# A helical minibinder for a Parcubacteria phosphoribosyltransferase domain

The binder covers a largely helical surface on a phosphoribosyltransferase domain-containing protein from the Parcubacteria group. Nonpolar and aromatic side chains make up much of this patch, with charged residues among them. All structures and binding effects described here are predicted by computation, and none is measured.

Target sequence: MRKRYTYAQFDTDVKKLARALRPRTDRFDAIYGVPRGGLVLAVCLSHSLGKPILLDPRRITKRTLVADDIADSGATLKALLKRQKVFLVVTLYRTTHSRMRPDFSCRTKKKNDWVVFPWETDASSAYDGTLKMRRPRAARISRFP

Starting binder, 63 residues: SKHRVIIFIDIFMEFEGNPEKLEKVLEFIKKELDETENKIVKPVLRAFMAVVEERIEELKAKQ

Predicted starting complex, target first:
């Protein structure tokens, strides 16, 4: 089942996450967002909480907040957590019955539900195709560890 | 309205280490903020603007 997620819902969820995290701001120094959707969330949390963005996953520590859009059986988030301690993992969604359990999630979804984020549907096809296929000359940090 | 958020993510990741290119990204975000009629996306764009500004300041402090 396709479920459309809106920017209005995102605004609500960012505020909810920020409210939950605000009493803990002495416990983390930076926010890492799992690209690409997790980085959208991380940018907004960074602005709300006054914490810098960390782009290099090799610099993640136990004082790093990790943000992602959906916690399910995603290999990237699981691999990161297996190798590195983090402060907390926060997400917009988690999948019910998933073994991957973030510390905070705003919403739950069933395994067969497909969440469509607004940033996935608003990308220009020409820009996405051109930019995604071009190699960045300076910054190649979103693909690690 | 045009939805630029993922484009800003890609450009930010590509240029994150280069303050001159990040200045151009900042100009692009400011123009989108002025032109967009989508008031729901504006807080996201403002958050991006703040994060890019902070990164530029950080990079210039190390020069």
């Amino acid at each position: 089942m396709r479920k459309r997620y809106t920017y209005a819902q995102f605004d609500t969820d960012v505020k909810k996450l920020a409210r939950a995290l605000r009493p803990r701001t002495d416990r983390f120094d930076a926010i890492y967002g799992v690209p690409r959707g997790g980085l959208v969330l991380a940018v907004c949390l960074s602005h709300s909480l006054g914490k810098p963005i960390l782009l290099d996953p090799r610099r993640i520590t136990k004082r790093t907040l990790v943000a992602d859009d959906i916690a399910d059986s995603g290999a990237t988030l699981k691999a990161l957590l297996k190798r590195q301690k983090v402060f907390l993992v926060v997400t917009l969604y988690r999948t019910t019955h998933s073994r991957m359990r973030p510390d905070f999630s705003c919403r739950t979804k069933k395994k067969n539900d497909w969440v469509v984020f607004p940033w996935e549907t608003d990308a220009s096809s020409a820009y996405d195709g051109t930019l995604k296929m071009r190699r960045p000359r300076a910054a190649r940090i979103s693909r690690f560890p | 309205s045009k939805h630029r958020v993922i484009i800003f993510i890609d450009i930010f990741m590509e240029f994150e280490g280069n303050p001159e290119k990040l200045e151009k990204v900042l100009e692009f975000i400011k123009k989108e903020l002025d032109e967009t009629e989508n008031k729901i996306v504006k807080p996201v764009l403002r958050a991006f603007m703040a994060v890019v500004e902070e990164r530029i300041e950080e990079l210039k402090a190390k020069q």

The binder's first helix lies across target P35, R36, L39, V40 and W119. Its third helix runs along target Y7, F10, V43, C44 and H47. Each mutant is made from the running best and compared with it, beginning with the starting design.

## 1. A47G

Binder A47, in the third helix, rests against target V43, C44 and H47. With glycine here the design ranks far lower, and the mutation is dropped.

The mutant cannot be placed on the target with confidence. Glycine removes a methyl group from the interface and favors a helix less than alanine does, and either effect could explain the loss.

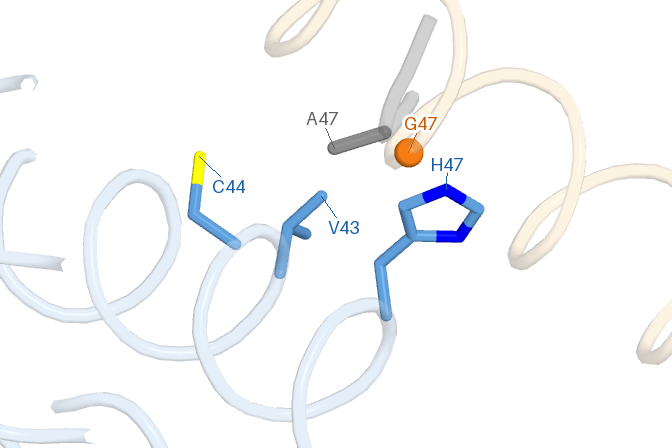
Binder A47G beside target V43, C44 and H47, with the old side chain in gray, the new one in orange and target residues in blue. Here and below, any dashes link polar atoms that lie close in one sampled model; some don't hold up in repeat predictions, and the text doesn't count them.

## 2. E16R and A47L

Binder E16 lies in a loop next to target L55, and A47 again starts against target V43, C44 and H47. The pair is far inferior by the score, so the starting design stays.

No reliable binding mode emerges. Leucine may be too large for the space at position 47, which together with the glycine result would suggest a close fit around alanine. The charge reversal at position 16 could also be responsible.

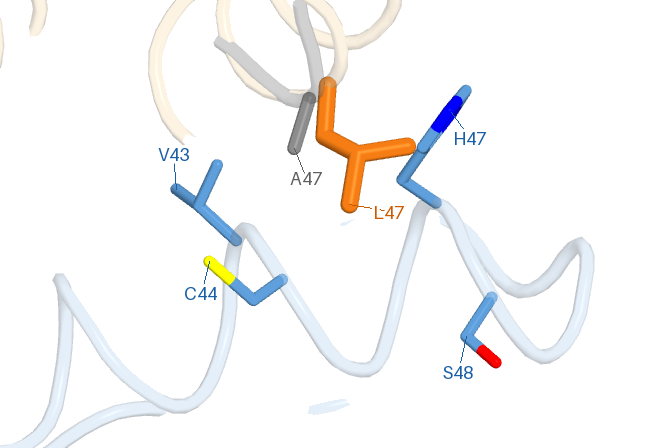
Binder A47L near target V43, C44, H47 and S48, with the mutant overlaid on the earlier design's pose.

## 3. K2H

Binder K2, at the start of the first helix, has no lasting contact with the target. Histidine is predicted to strengthen binding, and this mutant becomes the running best.

H2 only grazes target T121, which is too little to explain the gain. Removing a positive charge from the helix's amino end, where it opposes the helix dipole, may help.

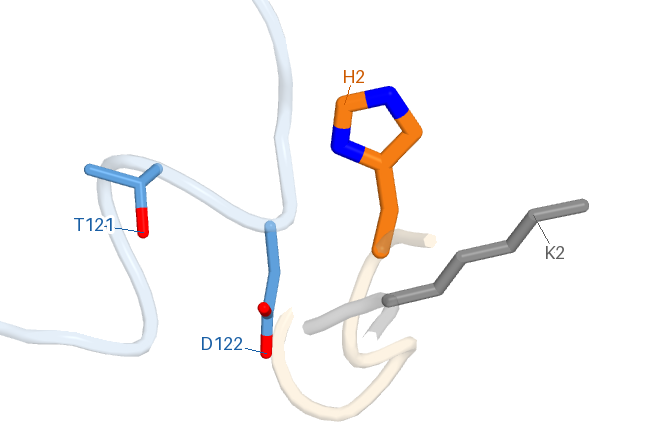
Binder K2H with target T121 and D122.

## 4. I6M

In the first helix, binder I6 leans on target R36 and W119. The design ranks about level with methionine in its place, and the mutation is not kept.

M6 meets the same target residues, while binder I9 loses touch with target R36. Either nonpolar side chain seems able to cover the tryptophan ring and the hydrocarbon part of the arginine.

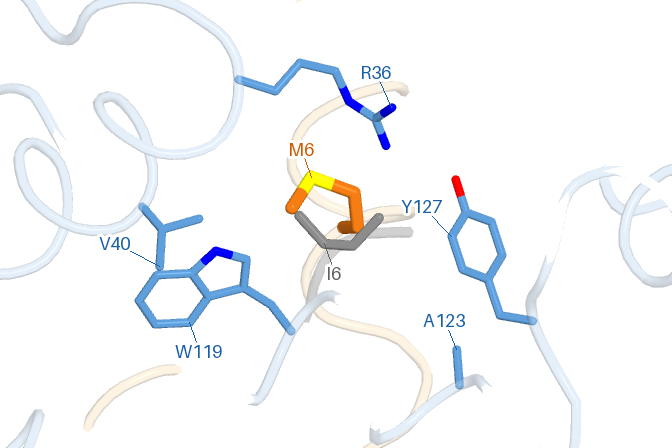
Binder I6M among target R36, V40, W119, A123 and Y127.

## 5. V5E, F28Y and A50K

Binder V5 sits against target V40 and W119, F28 in the second helix meets target F144, and A50 touches target H47. The modelled interaction gets much weaker, and all three mutations are discarded.

The prediction gives no dependable arrangement for the complex. V5E is a plausible cause, since it brings a charge to a nonpolar spot, but its effect cannot be separated from the other two.

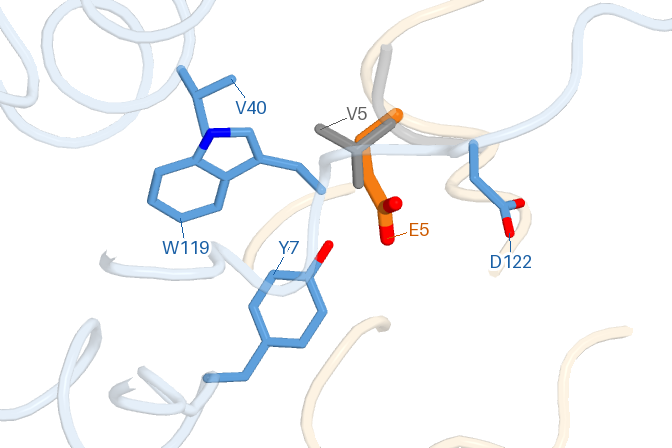
Binder V5E with target Y7, V40, W119 and D122.

## 6. H3Y, F28E and P43K

Binder H3 makes no regular target contact, F28 lies against target F144, and P43 in the third helix brushes target D11. This combination is superior by the score, and all three mutations join K2H in the running best.

The binder settles into a different position. Its K43 forms a salt bridge with target D11, despite coming near the like charge of target K15. Binder Y3 and E28 lightly touch target S125 and K132, respectively. Binder I40 gains contact with target D11, and A50 parts from target H47. The salt bridge and the removal of a proline from a helix are both credible reasons, though no mutation is tested alone.

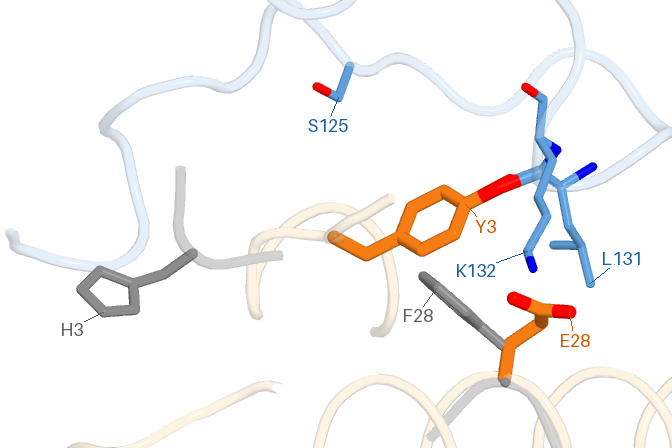
Binder H3Y and F28E near target S125, L131 and K132, with the old binder overlaid on the new pose.

## 7. H2Y, V5K and F15H

All three sites are in the binder's first helix. H2 and F15 have no consistent target partner at this stage, while V5 contacts target V40 and W119. The mutant ranks much lower and is set aside.

Y2 and H15 find no partner either, and K5 keeps target W119 but loses V40. As the binder moves, its I6 leaves target R36 and its I9 leaves target L39, which binder F12 now reaches. A charge at position 5 again looks suspect, although it again comes with other changes.

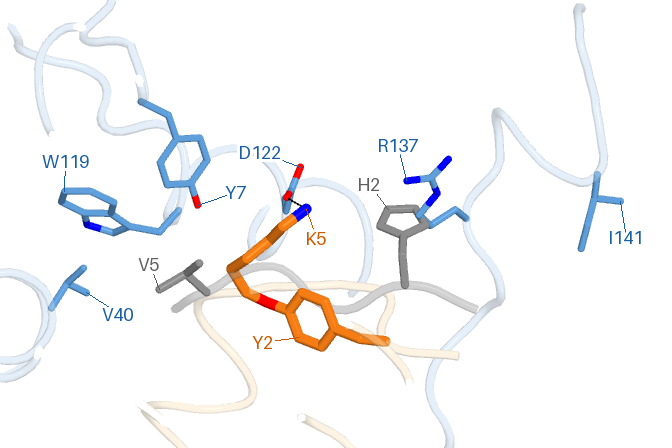
Binder V5K and H2Y with target Y7, V40, W119, D122, R137 and I141.

## 8. I9L and K43M

Binder I9, in the first helix, lies against target R36, L39 and V40, and K43 holds the salt bridge to target D11. Together the mutations are predicted to weaken binding greatly, and neither is carried forward.

In the repositioned complex, L9 retains target L39 and V40 but not R36. M43 still touches target D11 but has no charge to pair with it, and binder V5 loses target W119. Both helices thus give up interactions, which probably accounts for the drop.

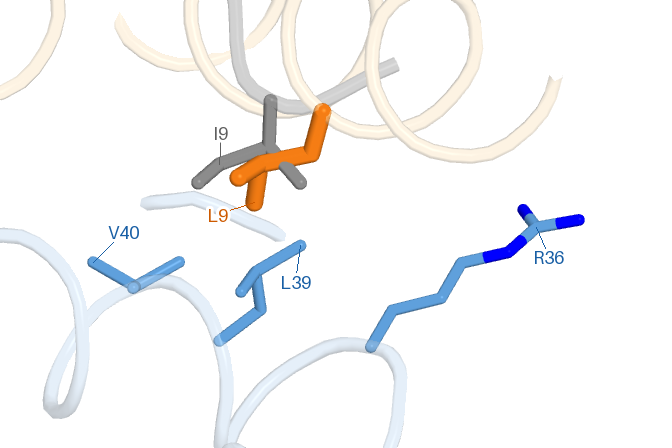
Binder I9L beside target R36, L39 and V40.

## 9. I9L

Here binder I9, the neighbor of target R36, L39 and V40, changes while K43 stays. The result is inferior by the score, so isoleucine remains.

The binder moves, and L9 again misses target R36. Isoleucine branches nearer the backbone than leucine and may fit this spot better. The loss is smaller than in mutant 8, suggesting that K43M adds a cost there and that the salt bridge is useful.

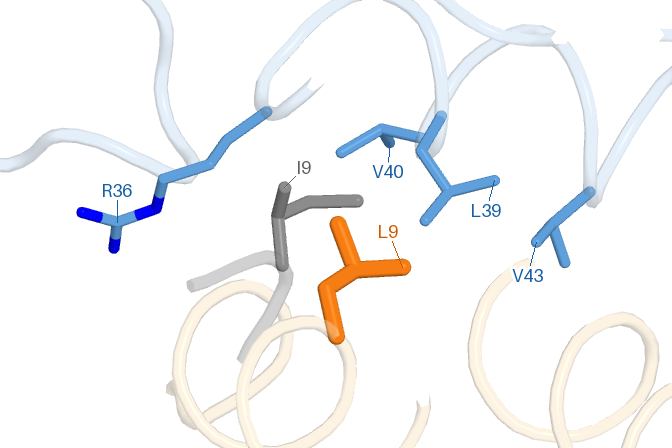
Binder I9L with target R36, L39, V40 and V43.

## 10. Y3I

Binder Y3 makes only glancing contact with target S125. Isoleucine leaves the modelled interaction essentially unchanged, and the running best keeps tyrosine.

I3 skims target S124 in a shifted complex. This position appears too peripheral for the aromatic ring to matter much.

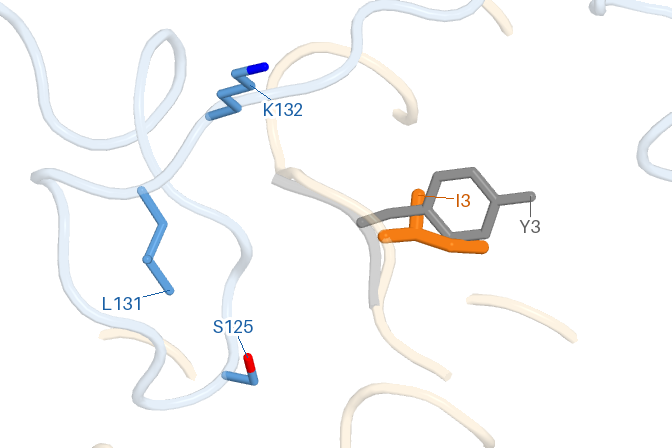
Binder Y3I near target S125, L131 and K132.

## 11. V44F

Binder V44, in the third helix, nestles against target Y7, F10 and C44. Phenylalanine is neither superior nor inferior by the score and is not adopted.

F44 keeps target C44 but trades Y7 and F10 for V40 and V43. The binder adjusts its position, and its A47 loses target C44. The ring seems to exchange one set of nonpolar contacts for another of similar value.

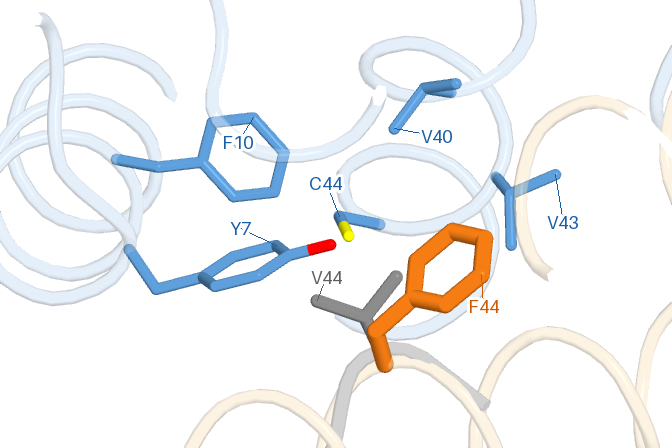
Binder V44F among target Y7, F10, V40, V43 and C44.

## 12. I6M and I11G

In the first helix, binder I6 contacts target R36 and W119, and I11 contacts target L131. The modelled interaction gets stronger, and both mutations enter the running best.

M6 keeps the same partners, while G11 has no persistent contact. The binder reseats, bringing its F12 against target I53 and its F48 against target V40. Binder I9 and D10 lose close packing with target R36, though the D10 salt bridge survives. Since I6M alone is neutral in an earlier design, the gain may come from I11G or from the pairing. Removing the side chain could let the helices settle more favorably.

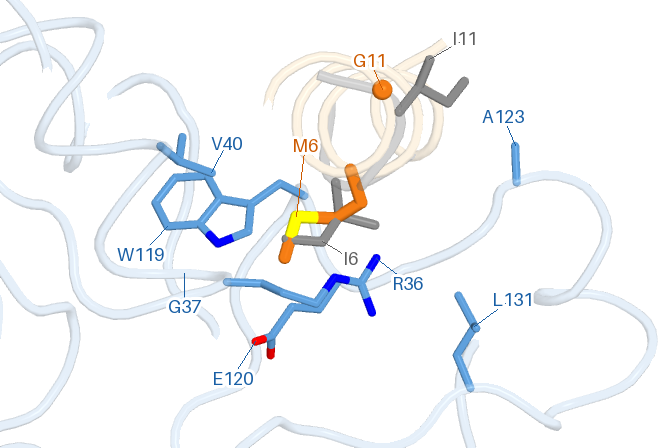
Binder I6M and I11G with target R36, G37, V40, W119, E120, A123 and L131.

## 13. D10Y and F12N

Binder D10 pairs its charge with target R36, and F12 covers target I53 and L55. Changing both sends the design far down the ranking, and the running best stands.

Y10 just reaches target L39, and N12 holds no regular contact. In the altered placement, binder V5 loses target V40 and W119, and M6 loses target R36, while A47 gains target V43. Giving up both a salt bridge and an aromatic contact probably loosens the first helix, but the share of each is unknown.

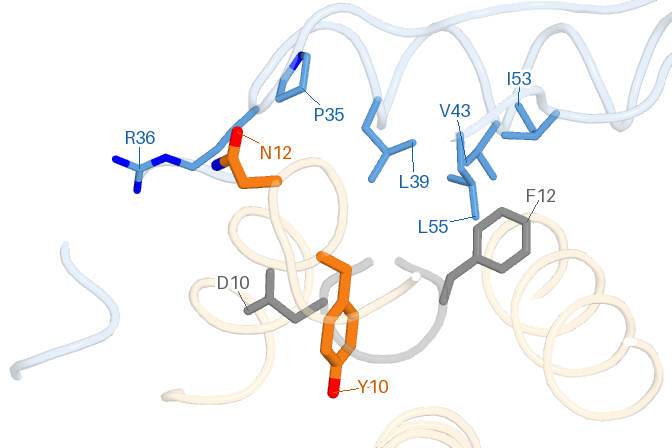
Binder D10Y and F12N with target P35, R36, L39, V43, I53 and L55.

## 14. Y3W, I9T and V51A

Binder Y3 now rests on target D122, I9 on target L39 and V40, and V51 in the third helix on target V43. This set is predicted to weaken binding severely and is not retained.

The mutant's placement is too uncertain to read contacts from. I9T and V51A both reduce the hydrocarbon facing nonpolar target residues, which is a likely cost. A contribution from the bulky W3 cannot be excluded.

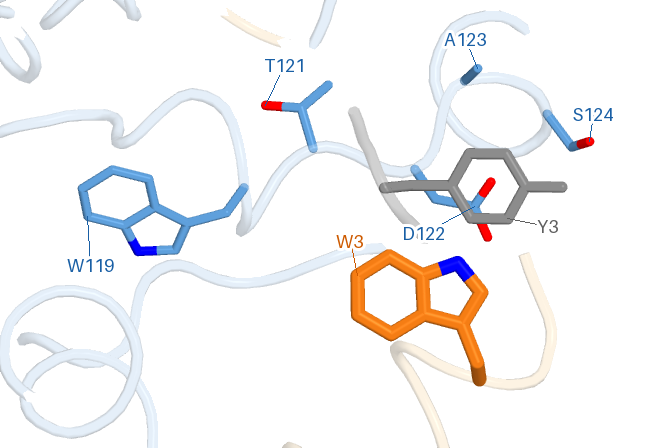
Binder Y3W near target W119, T121, D122, A123 and S124, with the mutant overlaid on the earlier design's pose.

## 15. F48Y

Binder F48, in the third helix, lies over target V40 and V43. Tyrosine ranks lower, so phenylalanine stays.

Y48 holds on to target V43 but loses V40. The added hydroxyl probably fits poorly beside valines, whose side chains offer it no hydrogen bond.

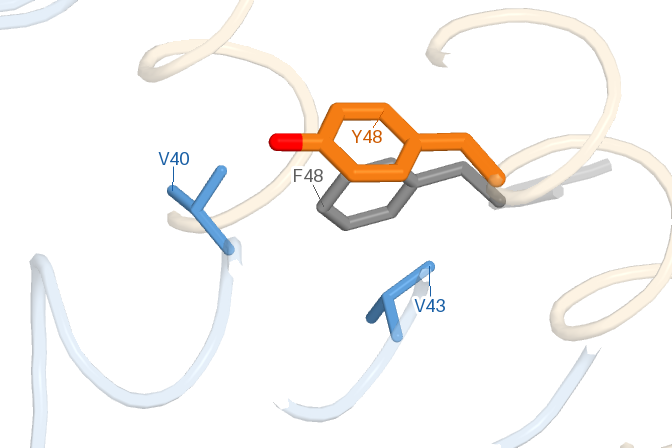
Binder F48Y against target V40 and V43.

## 16. Y3K

Binder Y3 starts against target D122. Lysine makes no appreciable difference to predicted binding, and the running best is unchanged.

K3 faintly touches target T121 and forms no salt bridge with D122. As with isoleucine, the result suggests a tolerant position at the rim.

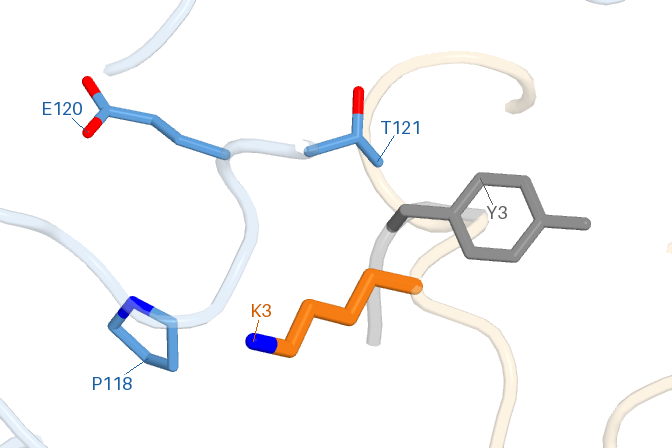
Binder Y3K near target P118, E120 and T121, with the old binder overlaid on the new pose.

## The overall best design

Mutant 12 is the overall best, carrying K2H, H3Y, I6M, I11G, F28E and P43K. It ranks far higher than the starting design, and its interface is predicted with confidence.

Final sequence: SHYRVMIFIDGFMEFEGNPEKLEKVLEEIKKELDETENKIVKKVLRAFMAVVEERIEELKAKQ

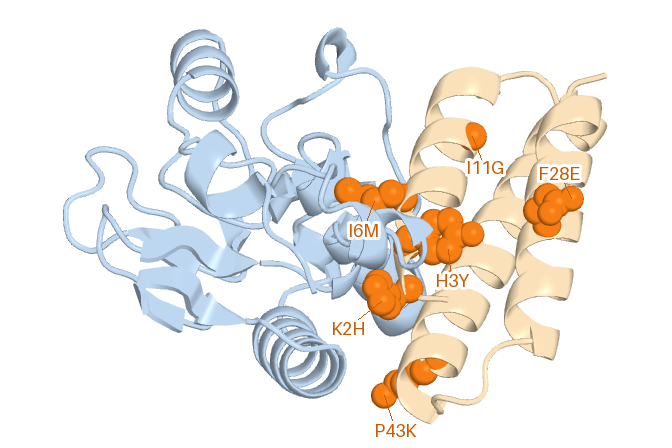
The whole final complex, with the target in pale blue, the binder in pale orange and side chains that differ from the start as orange spheres.

## What this target wants from a binder

The predictions favor two helices with well-fitted nonpolar faces. On the binder's first helix, V5 and either isoleucine or methionine at 6 cover target W119, I9 meets target L39 and V40, F12 covers target I53 and L55, and M13 meets target P35 and L39. On the third, binder I40, V41 and V44 gather around target Y7, A47 fits against target C44 and H47, and F48 and V51 cover target V43. The favored design also pairs opposite charges: binder D10 with target R36, and binder K43 with target D11.

Shape matters unevenly. The predictions prefer isoleucine to leucine at binder position 9, phenylalanine to tyrosine at 48, and alanine to glycine at 47. Histidine is preferred to lysine at 2. Position 44 accepts valine or phenylalanine, position 3 accepts tyrosine, isoleucine or lysine, and position 11 needs no side chain alongside M6.

The predictions also argue against a charge at binder position 5, polar residues at 9 or 12, bulk at 47, a smaller side chain at 51, and loss of either salt bridge. These warnings are less certain, because each comes from mutants with several changes.